Target, an integrase from Nitrosopumilales (possibly a single domain of it): MKTIDIHNSKKRIEYAKLTIQKRFSEDNSKTACRFLDRLRLDNKSHGRVANYAECIRRILEIKDDKKIQEWSKEDIEQIHKTIADSDYANSVKKDTLLALKRLSLCGSLEIIKF

Starting design, an 85-residue minibinder: QADEIAFLLSLIIDVIEDDLRDDEDRRRDRDRRDRRRRRRRERLLRRARRLARFFQRASRNSRNAESKLRDLIEFLIEFKDVLFS

The two are predicted to dock like this:
């Protein structure tokens, strides 16, 4: 029963990954794909991961000229403002802004050595 | 420096709050493992909020700044484990 829904969502995720890899810089595409892989390891549903992939596409359409790991507070706030001021539906804005926070954390914490 | 740390902590707080809301929506408090997972995140949330308040004020000469930086590092190690595992 749920196997068909999981299979469809898995295809959505793989298509989104290929789209990201085709459209965006190599460094940011790799970071985005690692982030999506980690969401599945954190037991997020395939549907939620597919939604995150769409959110990441929207984010990278705004800024891809700098590695995610190197985004400053000002960079993140500018992306946030662009999404908040957009014509997206409120639910899409909320999802995309949460994805921005998670992606930025993923990038920042990857380069911190303890 | 303190402003950047406070910003990082605000992102962390929002992510933990979302995780807790997601767990609540899925009724994941049913067994011991799920309750332990939830309690760990609640403790992390309280720690993050305390640190955020400190670093929001620490633009001035606050006592124990080095102790709070050590607390921050210990928090980040645990949160990174939660985030990446």
């Amino acid at each position: 029963m749920k196997t068909i829904d999981i299979h469809n969502s898995k295809k959505r995720i793989e298509y989104a990954k290929l789209t990201i890899q085709k459209r965006f810089s190599e460094d940011n595409s790799k970071t985005a794909c690692r982030f999506l892989d980690r969401l599945r390891l954190d037991n997020k549903s395939h549907g939620r991961v597919a939604n995150y992939a769409e959110c990441i596409r929207r984010i990278l359409e705004i800024k891809d000229d700098k590695k995610i790991q190197e985004w400053s507070k000002e960079d993140i706030e500018q992306i946030h403002k662009t999404i908040a001021d957009s014509d997206y539906a409120n639910s899409v804005k909320k999802d995309t802004l949460l994805a921005l926070k998670r992606l930025s954390l993923c990038g920042s914490l990857e380069i911190i050595k303890f | 420096q303190a402003d950047e740390i406070a910003f990082l902590l605000s992102l962390i707080i929002d992510v933990i709050e979302d995780d807790l809301r997601d767990d609540e929506d899925r009724r994941r408090d049913r067994d011991r493992r799920d309750r332990r997972r939830r309690r760990r995140r609640e403790r992390l949330l309280r720690r993050a909020r305390r640190l955020a308040r400190f670093f929001q004020r620490a633009s001035r000469n606050s006592r124990n700044a080095e102790s709070k930086l050590r607390d921050l590092i210990e928090f980040l190690i645990e949160f990174k484990d939660v985030l990446f595992s």

The site was mostly helical. It combined a hydrophobic stretch around the target's L105, C106 and L109 with a basic patch formed by K44, R48, K101 and R102. The binder's first helix laid L8, L11, I12 and V15 against L105 and presented D14, D18, D19 and D22 to the basic residues. Its second helix reached the target's D42 through R37, and its third covered the region around the target's L109 and F114. All structures and binding effects here were predicted by computation, with nothing measured experimentally.

The first variant was V15->Y + R37->Y. In the binder's first helix, V15 had rested against the target's R102 and L105, while R37 had formed a salt bridge with the target's D42. The modelled interaction got weaker. Y15 kept valine's partners, but Y37 made no lasting contact, and the binder's D19 lost its salt bridge to R102. The bulky ring at 15 may have displaced nearby side chains, or the missing charge at 37 may have mattered more. The starting sequence remained the working design.

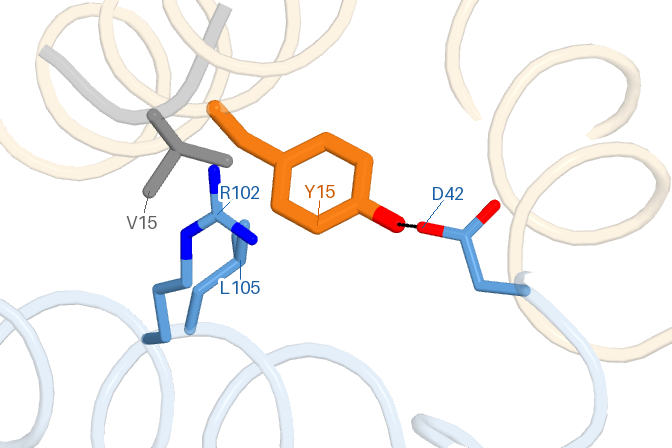
V15->Y with the target's D42, R102 and L105, showing the old side chain in gray, the new one in orange and target residues in blue. The close-ups each come from a single predicted structure, whose polar contacts are dashed; the text follows the consensus of the predictions, so the two can differ.

L11->I changed a first-helix leucine that lay against the target's K101 and L105. The modelled interaction was essentially unchanged, and the substitution was not kept. Isoleucine touched the same residues, which suggests that the position tolerated different branching in a hydrophobic side chain of the same size.

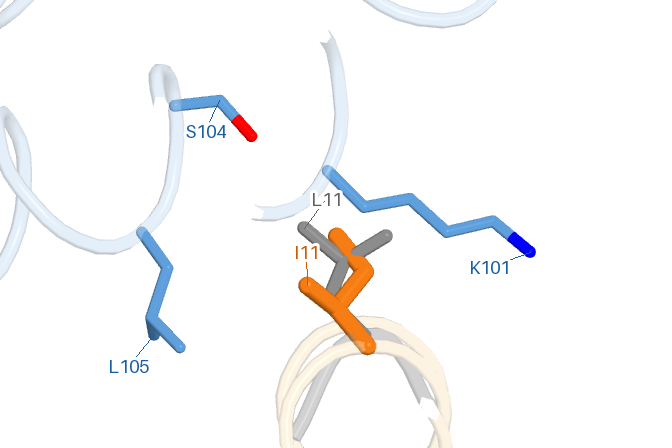
L11->I beside the target's K101, S104 and L105.

F7->L + D18->N + R26->N altered the first helix. F7 had covered the target's K73 and I76, D18 had paired with R48 and R102 while touching L98, and R26 had hydrogen-bonded to the backbone of the target's N43. This combination weakened the modelled interaction and was dropped. L7 reached only K73, the neutral N18 retained only L98, and N26 had no stable partner. Each substitution gave something up, so none could be singled out.

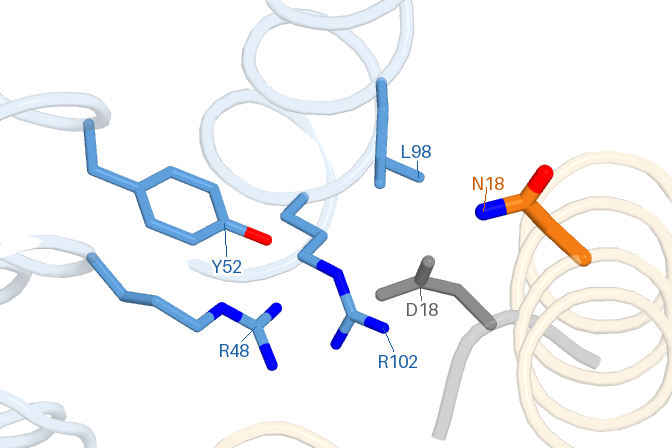
D18->N near the target's R48, Y52, L98 and R102.

I16->L involved a first-helix residue with no persistent target contact. The modelled interaction got stronger, and this became the working design. L16 did not engage the target either, although the neighboring V15 now also touched the target's K101. Leucine generally suits a helix better than beta-branched isoleucine, so a small adjustment in the binder's own packing was a plausible cause.

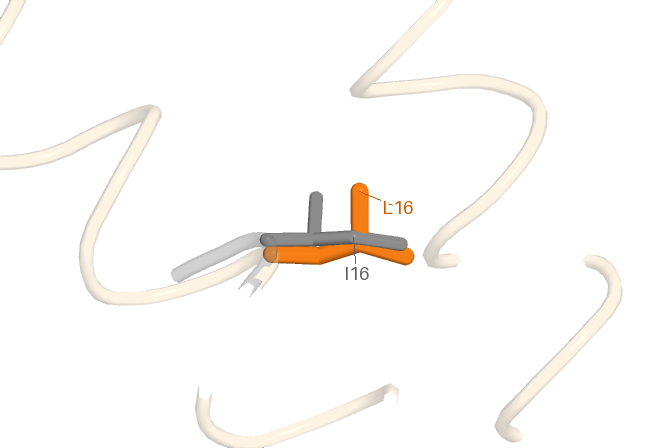
I16->L, with no target residue near enough to be drawn.

D18->P replaced the aspartate that, in the working design, touched the target's L98 and formed a salt bridge with R102. The modelled interaction became much weaker, and the variant was discarded. P18 held neither contact. Proline lacks both the charge and the backbone NH needed for helical hydrogen bonding, so it probably disturbed the first helix as well.

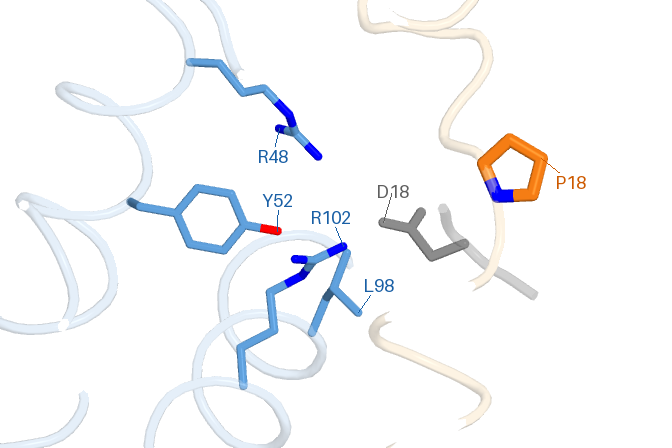
D18->P with the target's R48, Y52, L98 and R102.

In D19->N + L83->A, the first-helix aspartate had been salt-bridged to the target's K44 and R102, and the third-helix leucine had sat against L105. The result was a weaker modelled interaction, so the working design stayed as it was. N19 offered only a hydrogen bond to R102, and A83 merely grazed L109. The binder's L11 also came away from L105. Reduced charge pairing and thinner hydrophobic coverage could each have contributed.

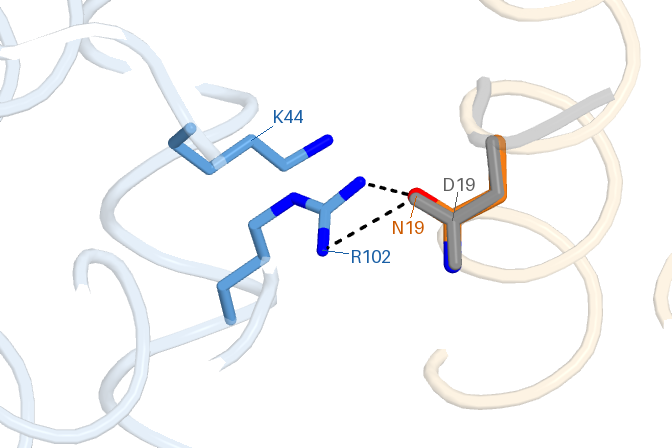
D19->N beside the target's K44 and R102.

F7->H + D14->H + D18->S changed residues along the first helix. F7 had contacted the target's K73 and I76, D14 had both leaned on and paired with K101, and D18 had engaged L98 and R102. The modelled interaction got far weaker, and the variant was set aside. The binder could no longer be placed reliably, so no new contacts could be described. Removing two acidic groups while making the ring at 7 more polar may have cost too much at once.

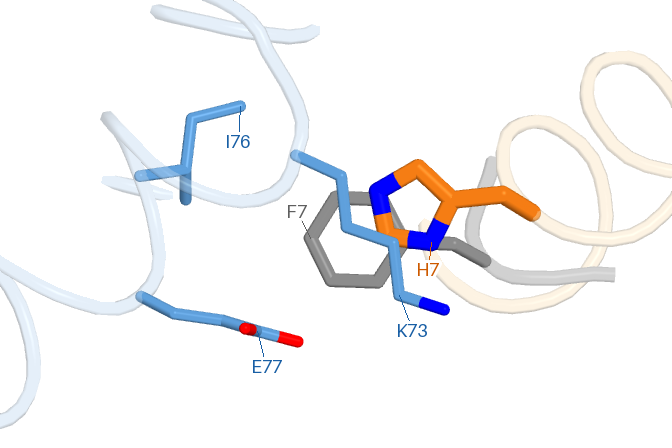
F7->H with the target's K73, I76 and E77.

D22->S removed a first-helix carboxylate that had paired with the target's R48. The modelled interaction held about level, and D22 was retained. Serine found no regular partner, and the binder's D19 lost its bridge to K44, while its L8 gained the target's L105 and its L76 and K80 settled against L109. Either the R48 pairing contributed little or the new packing offset the losses.

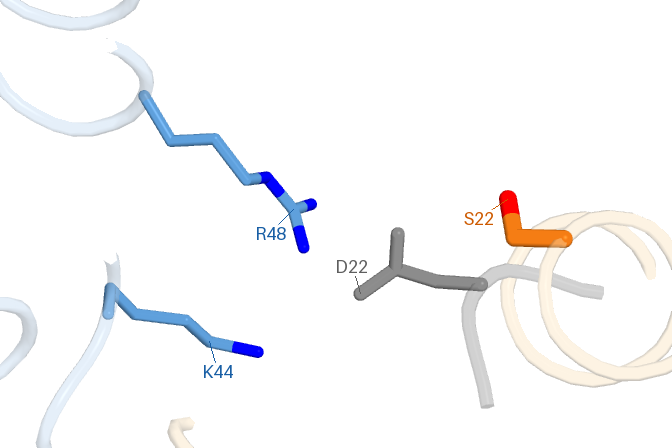
D22->S near the target's K44 and R48.

I12->A + F84->M touched the first and third helices. I12 had lain on the target's L105, and F84 on the target's R38, C106, L109 and E110. The modelled interaction strengthened, and both substitutions entered the working design. A12 only brushed L105, while M84 kept all of phenylalanine's partners. Elsewhere, the binder's L8, K80 and L83 gained packing against L105, L109 and R102 respectively, although D18 lost its bridge to R102. A smaller residue and a more flexible one may have let the helices seat better, but their effects were not separated.

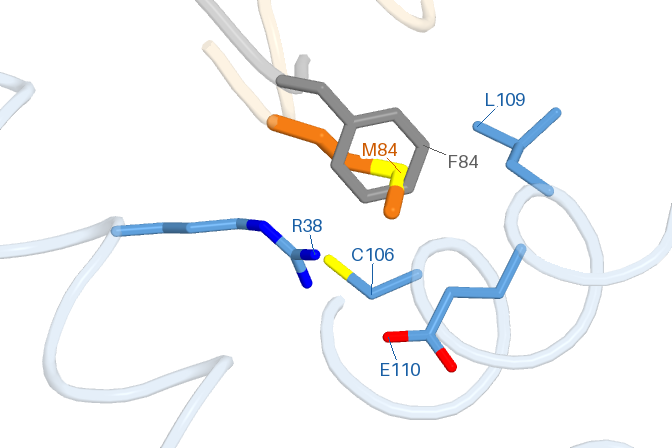
F84->M among the target's R38, C106, L109 and E110.

L11->M + E42->Q + I77->R spanned all the binder's helices. L11 had touched the target's K101 and L105, E42 in the second helix had no regular target partner, and I77 in the third had rested on F114. The modelled interaction got stronger, and the set was carried forward. M11 kept leucine's contacts and extended to the target's I76, while the binder's L76 gained L109. Neither Q42 nor R77 engaged the target consistently. Methionine's longer reach was a reasonable explanation, though the other substitutions could have acted indirectly.

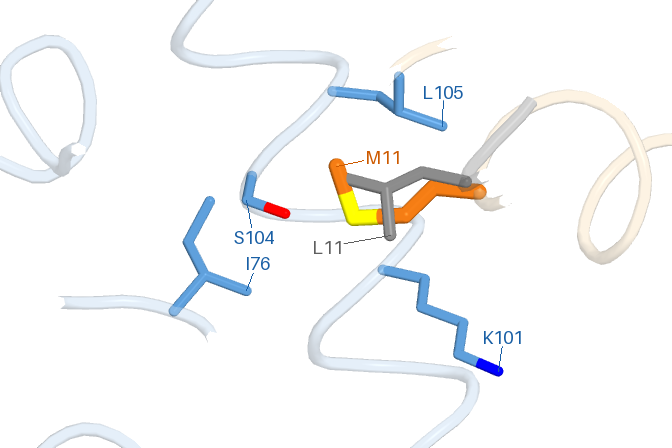
L11->M with the target's I76, K101, S104 and L105.

A6->I + V82->P changed a first-helix alanine without lasting target contact and a third-helix valine that just grazed the target's D42. The modelled interaction weakened sharply, and neither was adopted. I6 still had no partner, and P82 pressed against D42. Some packing was gained nearby, but the binder's V15 lost L105 and its R37 lost the bridge to D42. Proline may have distorted the end of the third helix and shifted the interface, although it was not tested alone.

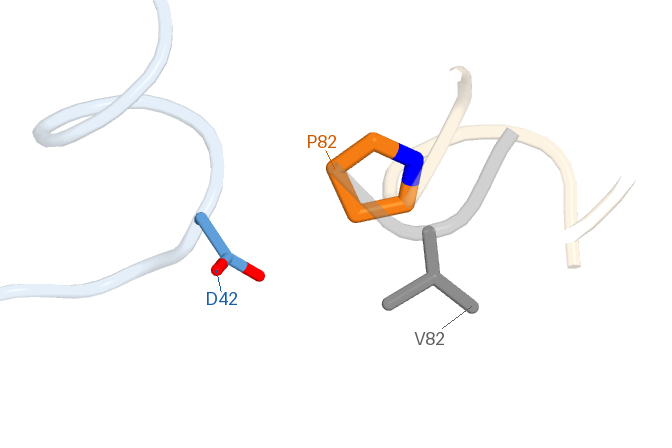
V82->P beside the target's D42.

K80->R exchanged a third-helix lysine that had lain against the target's L109 and hydrogen-bonded to its backbone. There was no appreciable change in the modelled interaction, so lysine stayed. Arginine kept the L109 packing, reached F114 and moved the hydrogen bond to the backbone of the target's I112. Either long, basic side chain appeared able to serve here.

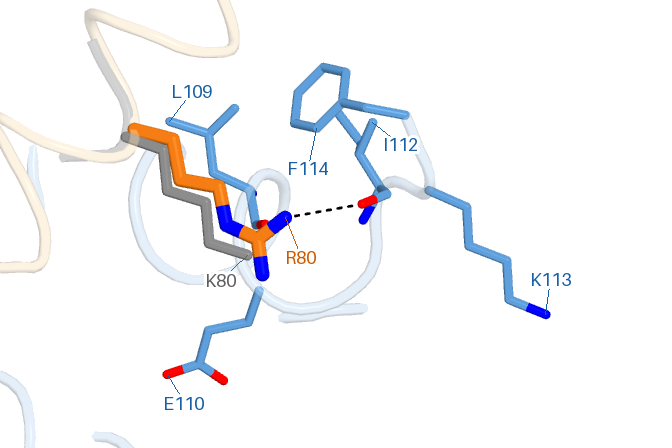
K80->R with the target's L109, E110, I112, K113 and F114.

Q1->G + R38->Y + E78->D affected the binder's N-terminus, second helix and third helix, at positions without sustained target contact. The modelled interaction stayed about the same, as did the working design. The replacements made no lasting contact either, consistent with these positions lying outside the interface.

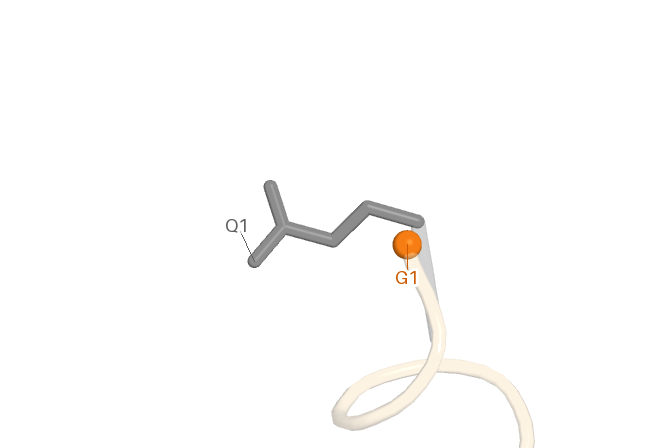
Q1->G, with no target residue within drawing range.

D19->N + I73->L paired a change in the first helix with one in the third. D19 had bridged to the target's K44 and R102 while sitting near the like-charged D42, and I73 had no steady partner by this stage. The modelled interaction came out weaker, and the pair was not kept. N19 hydrogen-bonded to R102, and L73 lightly touched the target's I112 and F114. The binder's D18 regained its bridge to R102, but R37 lost its bridge to D42. The missing charge at 19 was a plausible cause, though L73 could have shared in it.

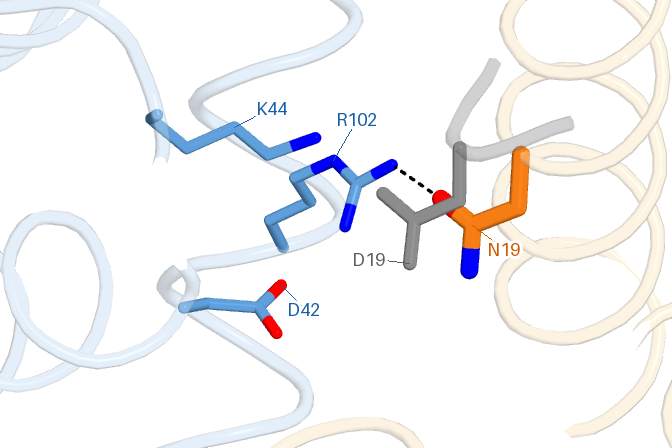
D19->N among the target's D42, K44 and R102.

A12->I + D19->N + R21->E lay entirely in the first helix. A12 had skimmed the target's L105, D19 had paired with K44 and R102, and R21 had no stable contact. The modelled interaction got much weaker, and the variant was dropped. I12 restored packing on L105, N19 hydrogen-bonded to R102, and E21 found no partner. The binder's L76 and L83 lost the target's L109 and R102 respectively. Extra bulk at 12 may have unseated the third helix, but the charge changes prevented a clear attribution.

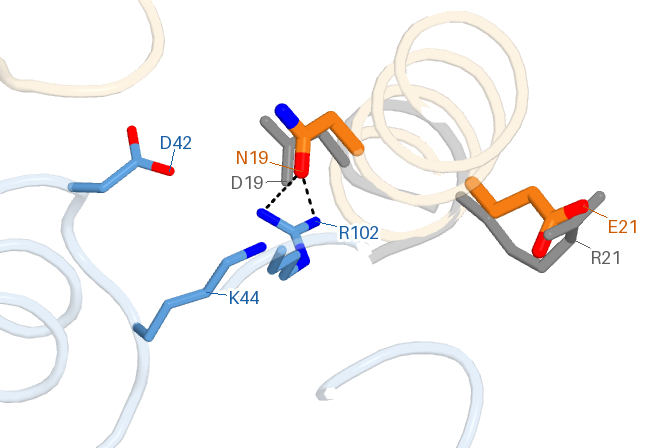
D19->N and R21->E with the target's D42, K44 and R102.

D19->N by itself removed the charge that had paired with the target's K44 and R102 near D42. The modelled interaction got weaker, and aspartate stayed. N19 again made a hydrogen bond to R102. The binder's D18 picked up a bridge to R102, but its R37 and R41 lost theirs to D42, and M84 left L109. This isolated a cost for asparagine, in line with every combination that contained it. The carboxylate's attraction to the basic patch apparently outweighed any repulsion from D42.

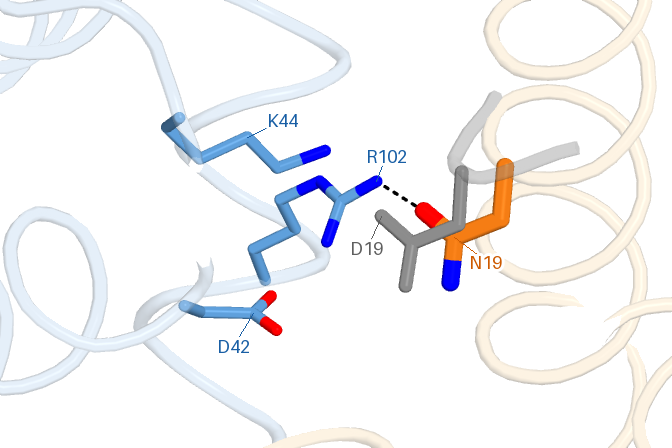
D19->N alone, beside the target's D42, K44 and R102.

The best design carried I16->L, I12->A + F84->M, and L11->M + E42->Q + I77->R. Its interface was confidently predicted, and its modelled interaction was far stronger than that of the starting design.

Final sequence: QADEIAFLLSMAIDVLEDDLRDDEDRRRDRDRRDRRRRRRRQRLLRRARRLARFFQRASRNSRNAESKLRDLIEFLREFKDVLMS

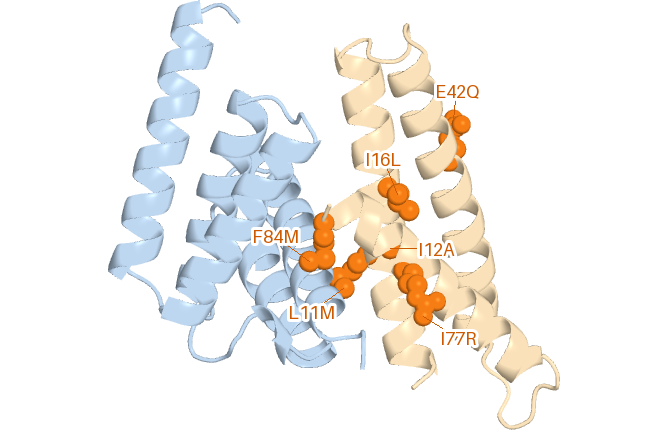
The whole final complex, with the target in pale blue, the binder in pale orange and side chains that differ from the start as orange spheres.

For this target, the predictions favored hydrophobic coverage of L105 and L109 next to acidic groups facing the basic patch. The binder's L8, M11, V15, F79 and L83 covered L105, while L76, F79, K80 and M84 covered L109, and F7 reached the target's K73, I76 and E77. Flexible methionines at 11 and 84 and a small residue at 12 were favored, though only in combinations. Leucine at 16 helped from outside the interface, and either lysine or arginine suited 80.

Among the charges, aspartate at binder position 19, facing the target's K44 and R102, had the clearest support. D14 and D18 paired with K101 and R48, and the binder's R37 and R41 with the target's D42, while D22 was replaceable by serine. The predictions argued against neutralizing 19 and against proline at 18. Less certainly, because these came with other substitutions, they disfavored proline at 82, tyrosine at 15 or 37, alanine at 83, and stripping the aromatic and acidic contacts from the first helix.